# Editing a minibinder against an Enterococcus nuclear transport factor 2 family protein

The target was a nuclear transport factor 2 family protein, or possibly one domain of it, from an unclassified Enterococcus.

Target sequence: MKKSEETMVLMAYRNHYRWMIEADIEKLEQSLAPTFFLQHMSGLKQEKAVWLAEIASGGMNYLASHEDWVDTKIEGEKAELVGRNKVEAIIHENQGTWRLQLKMSFEKINGQWIILQAIASMY

Starting minibinder: VSSSRRSRLEDYHLRLRLEAKAANVAERLLERGDDDDETPEEFLRKMQRAETVEELERAIEEAEQ

The two are predicted to dock like this:
């Protein structure tokens, strides 16, 4: 019933990681709501413009990602996703490979699944 | 005292740097499991409850020994 929509939400998630690694700011910007934020594990929220600037400058430099697990739940034009990836990154000169969980909310707008927010934790 | 006055940008960059350090600490705690005095959950809760950069730094230092 919702398998094509689940595939689209999953693709939006996987593209998000791809564009972070590529530092494709234009694609990232187009995929995010104007009110998007990334909440870090300590509760620090990075608003959309600040988050994009960190990726553009290389302050947050995503190098690689390996997807361990992902689950989606879709209700109408809203979706929730929990994704677990091992992520290699350099964040303000601190390098590591981390088991990161992202909880993402999506809304379908003009036929596209737009990311509303991402909340990071570790698994 | 001598380091009490940081700009907002310096504070933000330090917070982000501490996030990465905390992630490395949490990975160590997850890898060692029962051998540590502090669980990954206890450590992350301290990170979430910290209200200042100094409290974040202390939580990290305590977990690192």
């Amino acid at each position: 019933m919702k398998k094509s929509e689940e595939t689209m939400v999953l693709m939006a998630y996987r593209n998000h990681y791809r564009w972070m690694i590529e530092a494709d700011i234009e694609k990232l910007e187009q995929s995010l709501a104007p009110t998007f934020f990334l909440q870090h594990m300590s509760g620090l929220k990075q608003e959309k413009a600040v988050w994009l600037a960190e990726i553009a400058s290389g302050g947050m430099n995503y190098l690689a990602s390996h997807e361990d697990w992902v689950d989606t739940k879709i209700e109408g034009e809203k979706a929730e996703l929990v994704g677990r990836n091992k992520v290699e990154a350099i964040i303000h000169e601190n390098q590591g490979t981390w088991r990161l969980q992202l909880k993402m909310s999506f809304e379908k707008i003009n036929g596209q699944w737009i990311i509303l927010q991402a909340i990071a934790s570790m698994y | 005292v001598s380091s009490s006055r940081r700009s907002r940008l310096e504070d933000y960059h330090l917070r982000l740097r501490l996030e990465a350090k905390a992630a490395n600490v949490a990975e160590r705690l997850l890898e060692r499991g029962d051998d540590d005095d502090e669980t990954p959950e206890e450590f992350l809760r301290k990170m979430q409850r910290a209200e200042t950069v100094e409290e974040l730094e202390r939580a990290i230092e305590e977990a690192e020994q």

All structures and binding effects described here came from computation, not measurement.

## 1. Ala23Val, Glu31Lys and Leu44Gln

This mutant carried Ala23Val, Glu31Lys and Leu44Gln; predicted binding was greatly diminished. On the binder's first helix, Val23 kept alanine's contact with target Trp98 and added Met122, while position 31 only grazed target Arg99 either way. On the second helix, polar Gln44 gave up leucine's packing against target Met41. Losing that hydrophobic contact may have hurt, but the edits were not separated. The starting design remained the incumbent, the best so far.

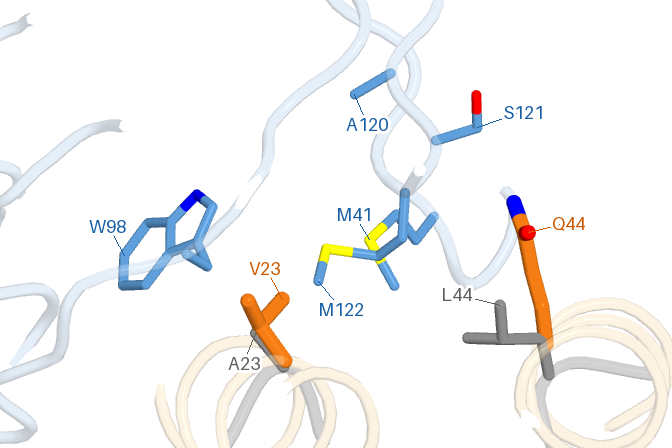
Ala23Val and Leu44Gln near target Met41, Trp98 and Met122, with old side chains gray, new ones orange and target residues blue. The close-ups each come from a single predicted structure, whose polar contacts are dashed; the text counts only contacts that most of the models share.

## 2. His13Leu, Leu16Gln and Glu19Val

His13Leu, Leu16Gln and Glu19Val were evaluated together, and the computed call on binding was unfavorable. Leu13 lost histidine's contact with target His92. Gln16 hydrogen-bonded to target Glu54 and His92 but left His40, Met60 and Ile91. Val19 made nonpolar contacts but could not replace glutamate's hydrogen bonds to target Ser42. These first-helix trades apparently cost more than they returned, and none was kept.

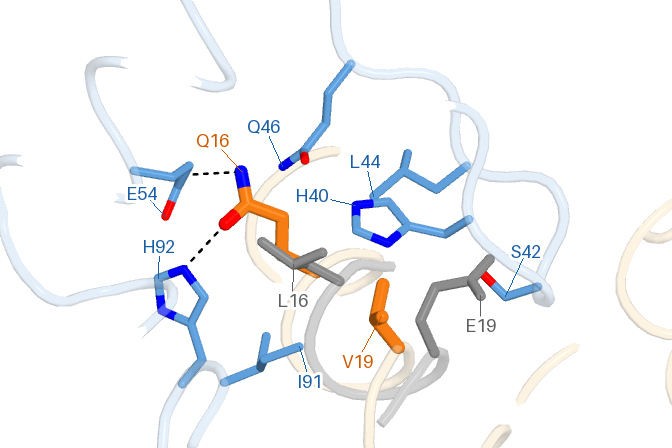
Leu16Gln and Glu19Val with target His40, Ser42, Glu54, Ile91 and His92.

## 3. Glu27Arg

For the Glu27Arg mutant, predicted affinity declined steeply. Binder Glu27 had rested against target Trp98 and Met122, hydrogen-bonded to the Arg99 backbone and formed a salt bridge with its side chain. Arg27 managed only a hydrogen bond to the target Thr97 backbone, and binder Leu30 also lost Arg99. Removing glutamate's interactions probably explained the drop, perhaps compounded by repulsion between arginines. Glu27 stayed.

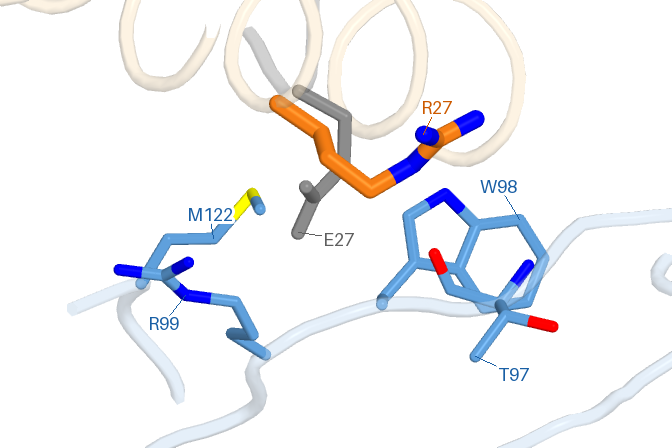
Glu27Arg beside target Thr97, Trp98, Arg99 and Met122.

## 4. His13Arg

His13Arg versus the incumbent was roughly equivalent in predicted binding. Arginine lay against His92, in a target loop, just as histidine had. Either side chain seemed able to supply that contact, and the incumbent was retained.

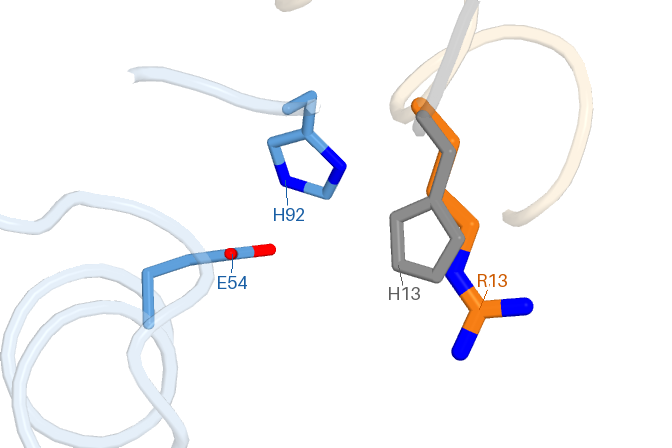
His13Arg near target Glu54 and His92.

## 5. Asn24Trp and Glu27Phe

Incorporating Asn24Trp and Glu27Phe was predicted to reduce affinity severely. The mutant could not be placed on the target with confidence, so its contacts were unknown. Binder Asn24 had hydrogen-bonded to target Trp98 and the Gln95 backbone, next to the Glu27 salt bridge. Large aromatics probably could not reproduce this polar arrangement, and both were discarded.

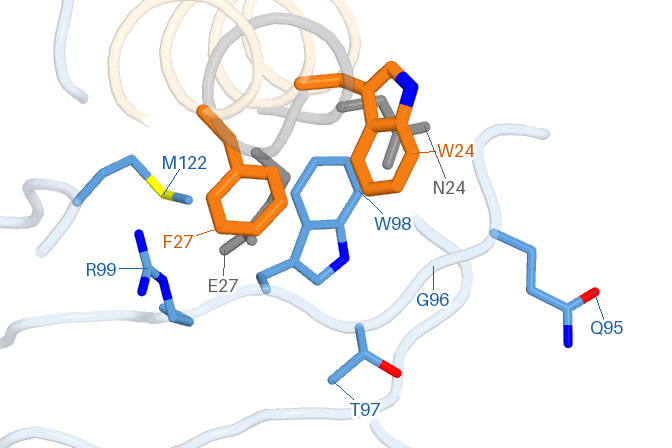
Asn24Trp and Glu27Phe with target Gln95, Trp98, Arg99 and Met122.

## 6. Gln48Arg

This mutant carried Gln48Arg; modelled binding was essentially preserved. Both side chains, on the binder's second helix, merely brushed target Met41 and Ser42. The added charge apparently found nothing useful to do in this setting, and the incumbent stood.

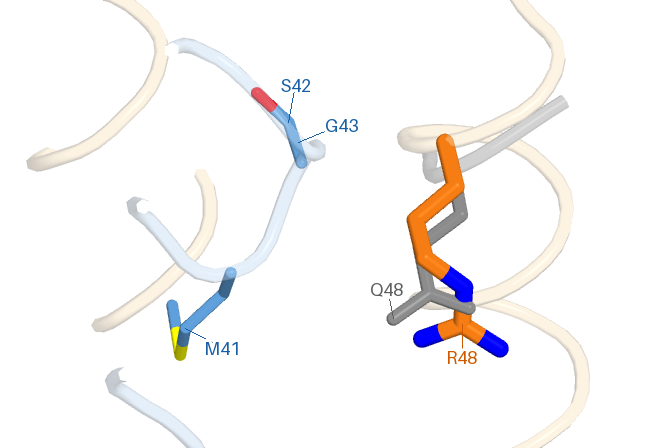
Gln48Arg near target Met41, Ser42 and Gly43.

## 7. Ala23Leu

Ala23Leu was evaluated for its effect on binding, and the predicted call was neutral. Leucine kept target Trp98 and also reached Met41 and Met122. Among other shifts, binder Leu16 traded target Ile91 for Leu44, and binder Glu19 lost its packing against target Ser42. There seemed to be room for leucine but no net reward, so Ala23 stayed.

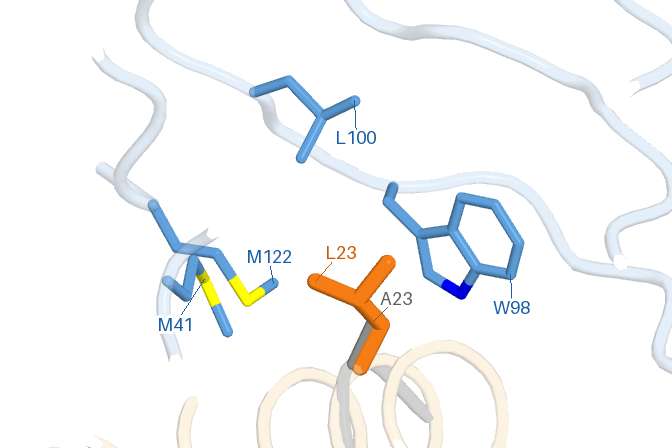
Ala23Leu among target Met41, Trp98, Leu100 and Met122.

## 8. Ala20Ile and Glu27Thr

For the mutant with Ala20Ile and Glu27Thr, computed affinity declined. Ile20 touched the same target residues as alanine: Ile91, Asn94 and Trp98. Short, neutral Thr27 lost the salt bridge and backbone hydrogen bond to target Arg99. Binder Asn24 and Leu30 also stopped packing against target Trp98 and Arg99, respectively. Either edit could have contributed, and neither was adopted.

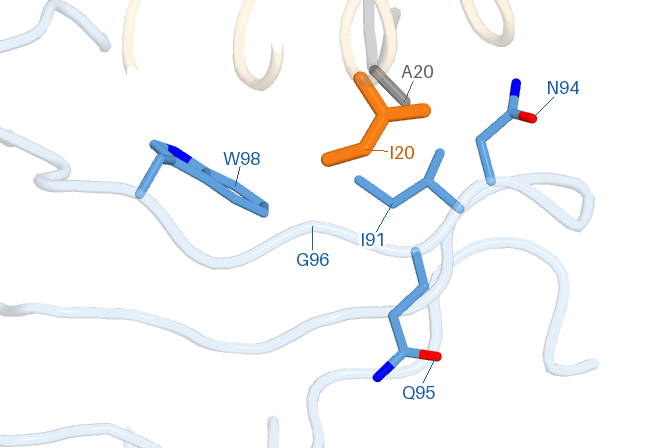
Ala20Ile with target Ile91, Asn94, Gly96 and Trp98.

## 9. Tyr12His

Tyr12His versus the incumbent was stronger in predicted binding. Early in the binder's first helix, histidine kept tyrosine's contacts with target Leu44, Gln46 and Val50, including the Gln46 hydrogen bond, but let go of Glu54. Binder Leu16 shifted from target Ile91 to Leu44. The smaller ring may have seated more easily, though the contacts did not explain the gain. This mutant became the incumbent.

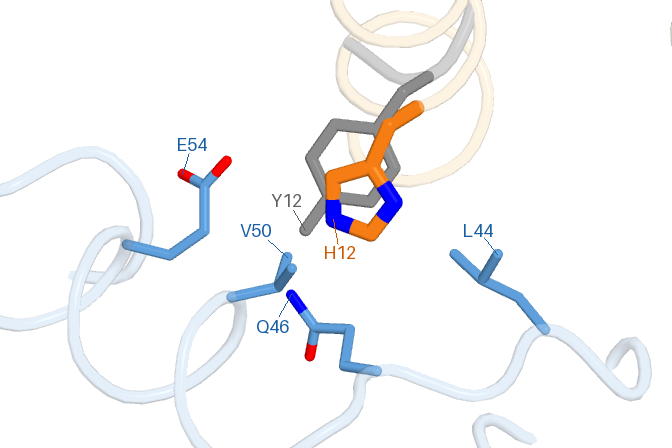
Tyr12His with target Leu44, Gln46, Val50 and Glu54.

## 10. Ala20Ile

Incorporating Ala20Ile alone was predicted to reduce affinity sharply. Isoleucine added target Gly96 to alanine's contacts, but binder Asn24, one helical turn away, lost its packing against target Trp98 and its hydrogen bonds to Trp98 and Gln95. Isoleucine branches close to the backbone, and bulk there may have pushed this target strand away from Asn24. The edit was dropped.

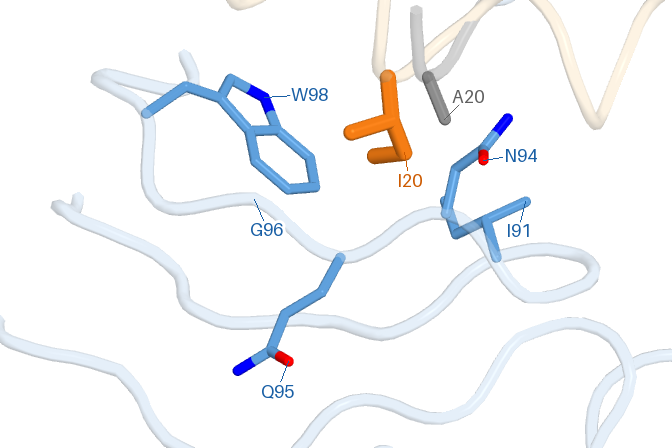
Ala20Ile beside target Ile91, Asn94, Gln95, Gly96 and Trp98.

## 11. Arg15Met, Leu16Gln and Ala23Tyr

This mutant combined Arg15Met, Leu16Gln and Ala23Tyr; predicted binding was much diminished. Met15 kept target Leu44 but lost arginine's hydrogen bond to Ser42. Gln16 hydrogen-bonded to target His40 and Gln46 while leaving Leu44 and Met60, and Tyr23 also bonded to His40. Binder His12 lost target Leu44 and Gln46, possibly displaced by Gln16. The new hydrogen bonds evidently did not compensate, and the incumbent stood.

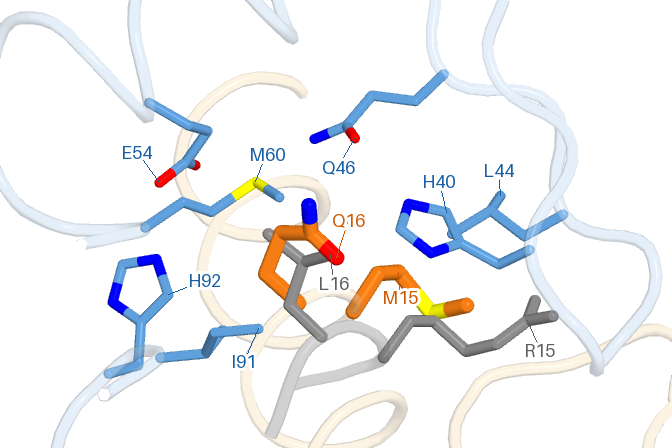
Arg15Met and Leu16Gln with target His40, Leu44, Gln46, Glu54 and Met60.

## 12. Arg15Gln, Leu16Met and Ala23Ser

Arg15Gln, Leu16Met and Ala23Ser were evaluated together, and the computed call on binding was strongly unfavorable. Gln15 also lacked the hydrogen bond to target Ser42. Met16 exchanged target Leu44 and Glu54 for Gln46 and Ile91, while Ser23 kept target Trp98 but lost Met122. Binder His12 gained a hydrogen bond to target Glu54 as His13 lost one. These mixed changes pointed to no single cause, and all the edits were discarded.

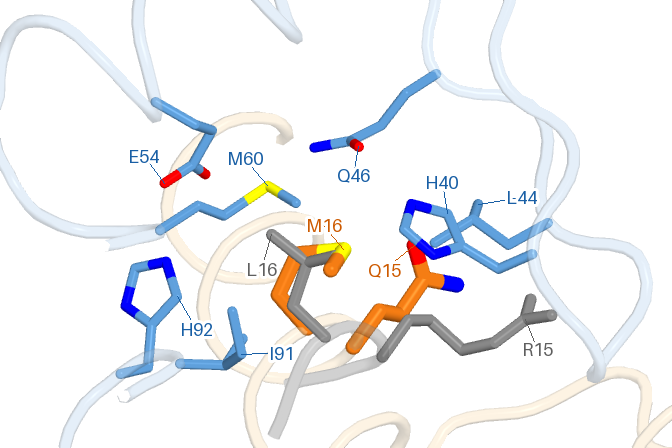
Arg15Gln and Leu16Met with target Leu44, Gln46, Glu54, Met60 and Ile91.

## 13. Leu44Phe, Met47Leu and Gln48Arg

For the mutant with Leu44Phe, Met47Leu and Gln48Arg, predicted affinity improved. All three sat on the binder's second helix. Phe44 kept leucine's contacts with target Met41 and Met122, and aromatic rings generally pair well with methionine. Leu47 settled against target Ser42, which Met47 had only skimmed. Arg48 touched target Ser42 and Gly43 and hydrogen-bonded to the Met41 backbone, as binder Glu19 now did too.

A closer fit around this target loop plausibly accounted for the gain. Gln48Arg had been neutral alone on an earlier incumbent, so any benefit from it probably depended on the other changes. All three were carried forward.

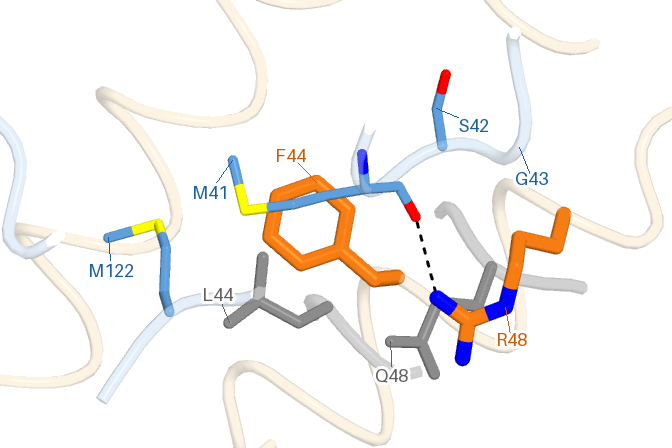
Leu44Phe and Gln48Arg with target Met41, Ser42, Gly43 and Met122.

## 14. Ala20Tyr and Phe43Leu

The mutant with Ala20Tyr and Phe43Leu versus the incumbent was stronger in modelled binding. Tyr20 kept target Ile91, Asn94 and Trp98, extended to His40 and Met41, and hydrogen-bonded to His40. Binder Arg17 and Lys21 gained backbone hydrogen bonds with target Asn94, while Arg48 lost its bond to target Met41.

Unlike isoleucine, tyrosine carries its bulk farther from the backbone, which may have let it fill this space without dislodging binder Asn24. Binder position 43 had no lasting target contact either way, but an indirect contribution could not be excluded. Both edits entered the incumbent.

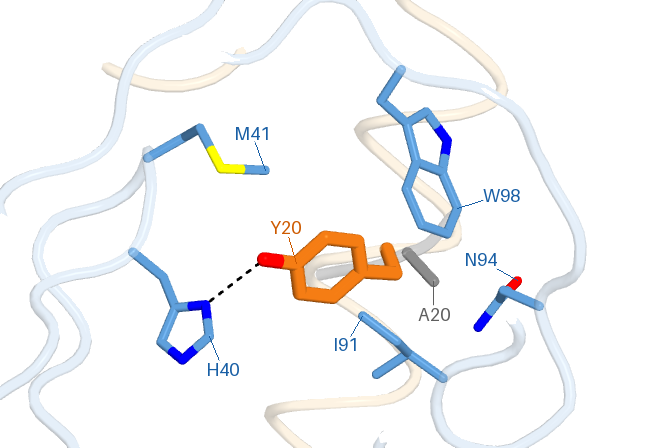
Ala20Tyr among target His40, Met41, Ile91, Asn94 and Trp98.

## 15. Lys21Tyr and Glu27Asp

Incorporating Lys21Tyr and Glu27Asp was predicted to reduce affinity. Tyr21 preserved the backbone hydrogen bond with target Asn94. Asp27 kept glutamate's charge but lost both the salt bridge and the hydrogen bond to target Arg99, and binder Leu30 again lost Arg99. Aspartate, one carbon shorter, probably could not reach, although its effect was not isolated. Neither edit was kept.

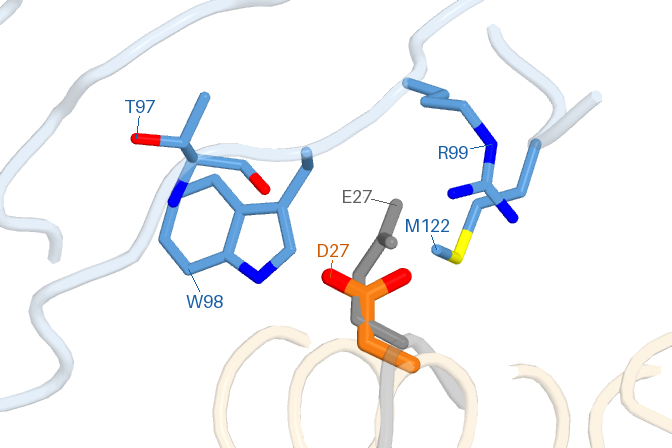
Glu27Asp near target Thr97, Trp98, Arg99 and Met122.

## 16. Ser3Ala, Tyr20Ala and Leu30Tyr

This mutant carried Ser3Ala, Tyr20Ala and Leu30Tyr; expected binding was diminished. Binder position 3 stayed clear of the target, and Tyr30 added a hydrogen bond to target Arg99. Returning to Ala20 removed the contacts with target His40 and Met41, and binder Lys21 lost its bond with target Asn94. The result supported a role for Tyr20 without proving it, and the incumbent stayed.

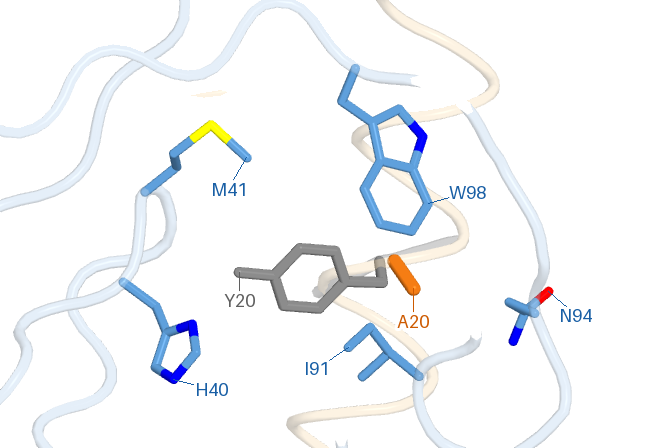
Tyr20Ala with target His40, Met41, Ile91, Asn94 and Trp98.

## 17. Arg15Ile and Leu16Phe

Arg15Ile and Leu16Phe were evaluated together, and the predicted call on binding was unfavorable. Ile15 touched target Leu44, as arginine had. Phe16 traded target Glu54 for Met60, while binder His12 lost target Gln46 and Val50. The larger ring may have crowded its neighbour out, and the pair was rejected.

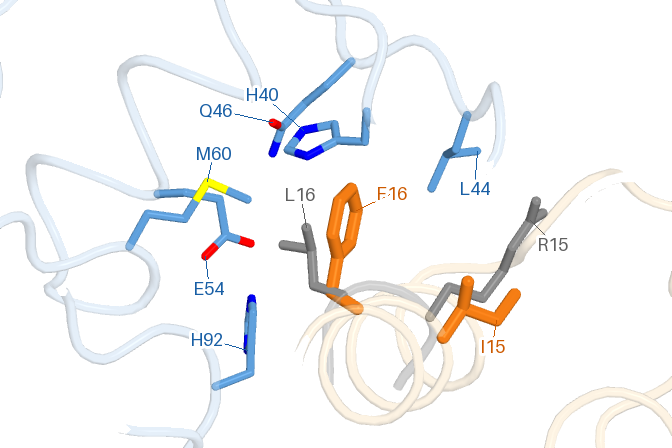
Arg15Ile and Leu16Phe with target His40, Leu44, Gln46, Glu54 and Met60.

## The best design

The best design was mutant 14, carrying Tyr12His, Ala20Tyr, Phe43Leu, Leu44Phe, Met47Leu and Gln48Arg. It was predicted to bind far better than the starting design, with a confidently modelled interface.

Final sequence: VSSSRRSRLEDHHLRLRLEYKAANVAERLLERGDDDDETPEELFRKLRRAETVEELERAIEEAEQ

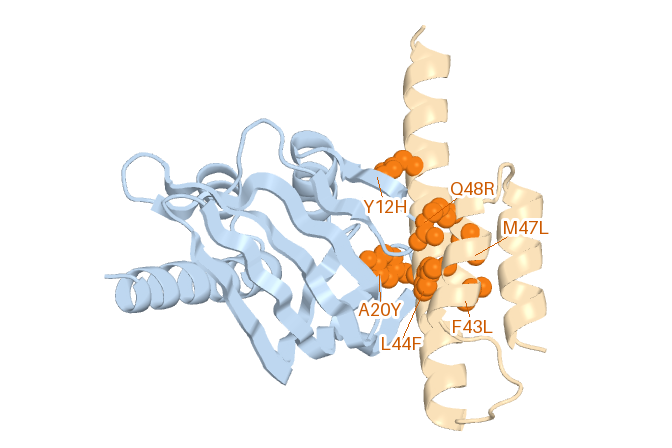
The whole final complex, with the target pale blue, the binder pale orange and side chains that differ from the start as orange spheres.

## What the predictions favored

The binder's first helix carried most of the interface. The predictions favored glutamate at 27, with the charge and length to engage target Arg99; every mutant replacing it fared worse. They also favored keeping Asn24 bonded to target Gln95 and Trp98, and Glu19 to target Ser42, though neither was edited alone. At binder position 20, tyrosine reaching target His40 was favored, whereas isoleucine was one to avoid.

Histidine was preferred over tyrosine at binder position 12, facing target Gln46 and Val50. Arg15 and a medium-sized hydrophobic Leu16 were best left in place, although their replacements came only in combinations. Position 13 tolerated arginine and position 23 leucine, without benefit.

On the second helix, the predictions favored hydrophobic Phe44 and Leu47 together with Arg48, set against target Met41, Ser42 and Met122. Throughout, new contacts tended not to pay when they came at the expense of the hydrogen bonds made by binder His12, Glu19, Asn24 or Glu27.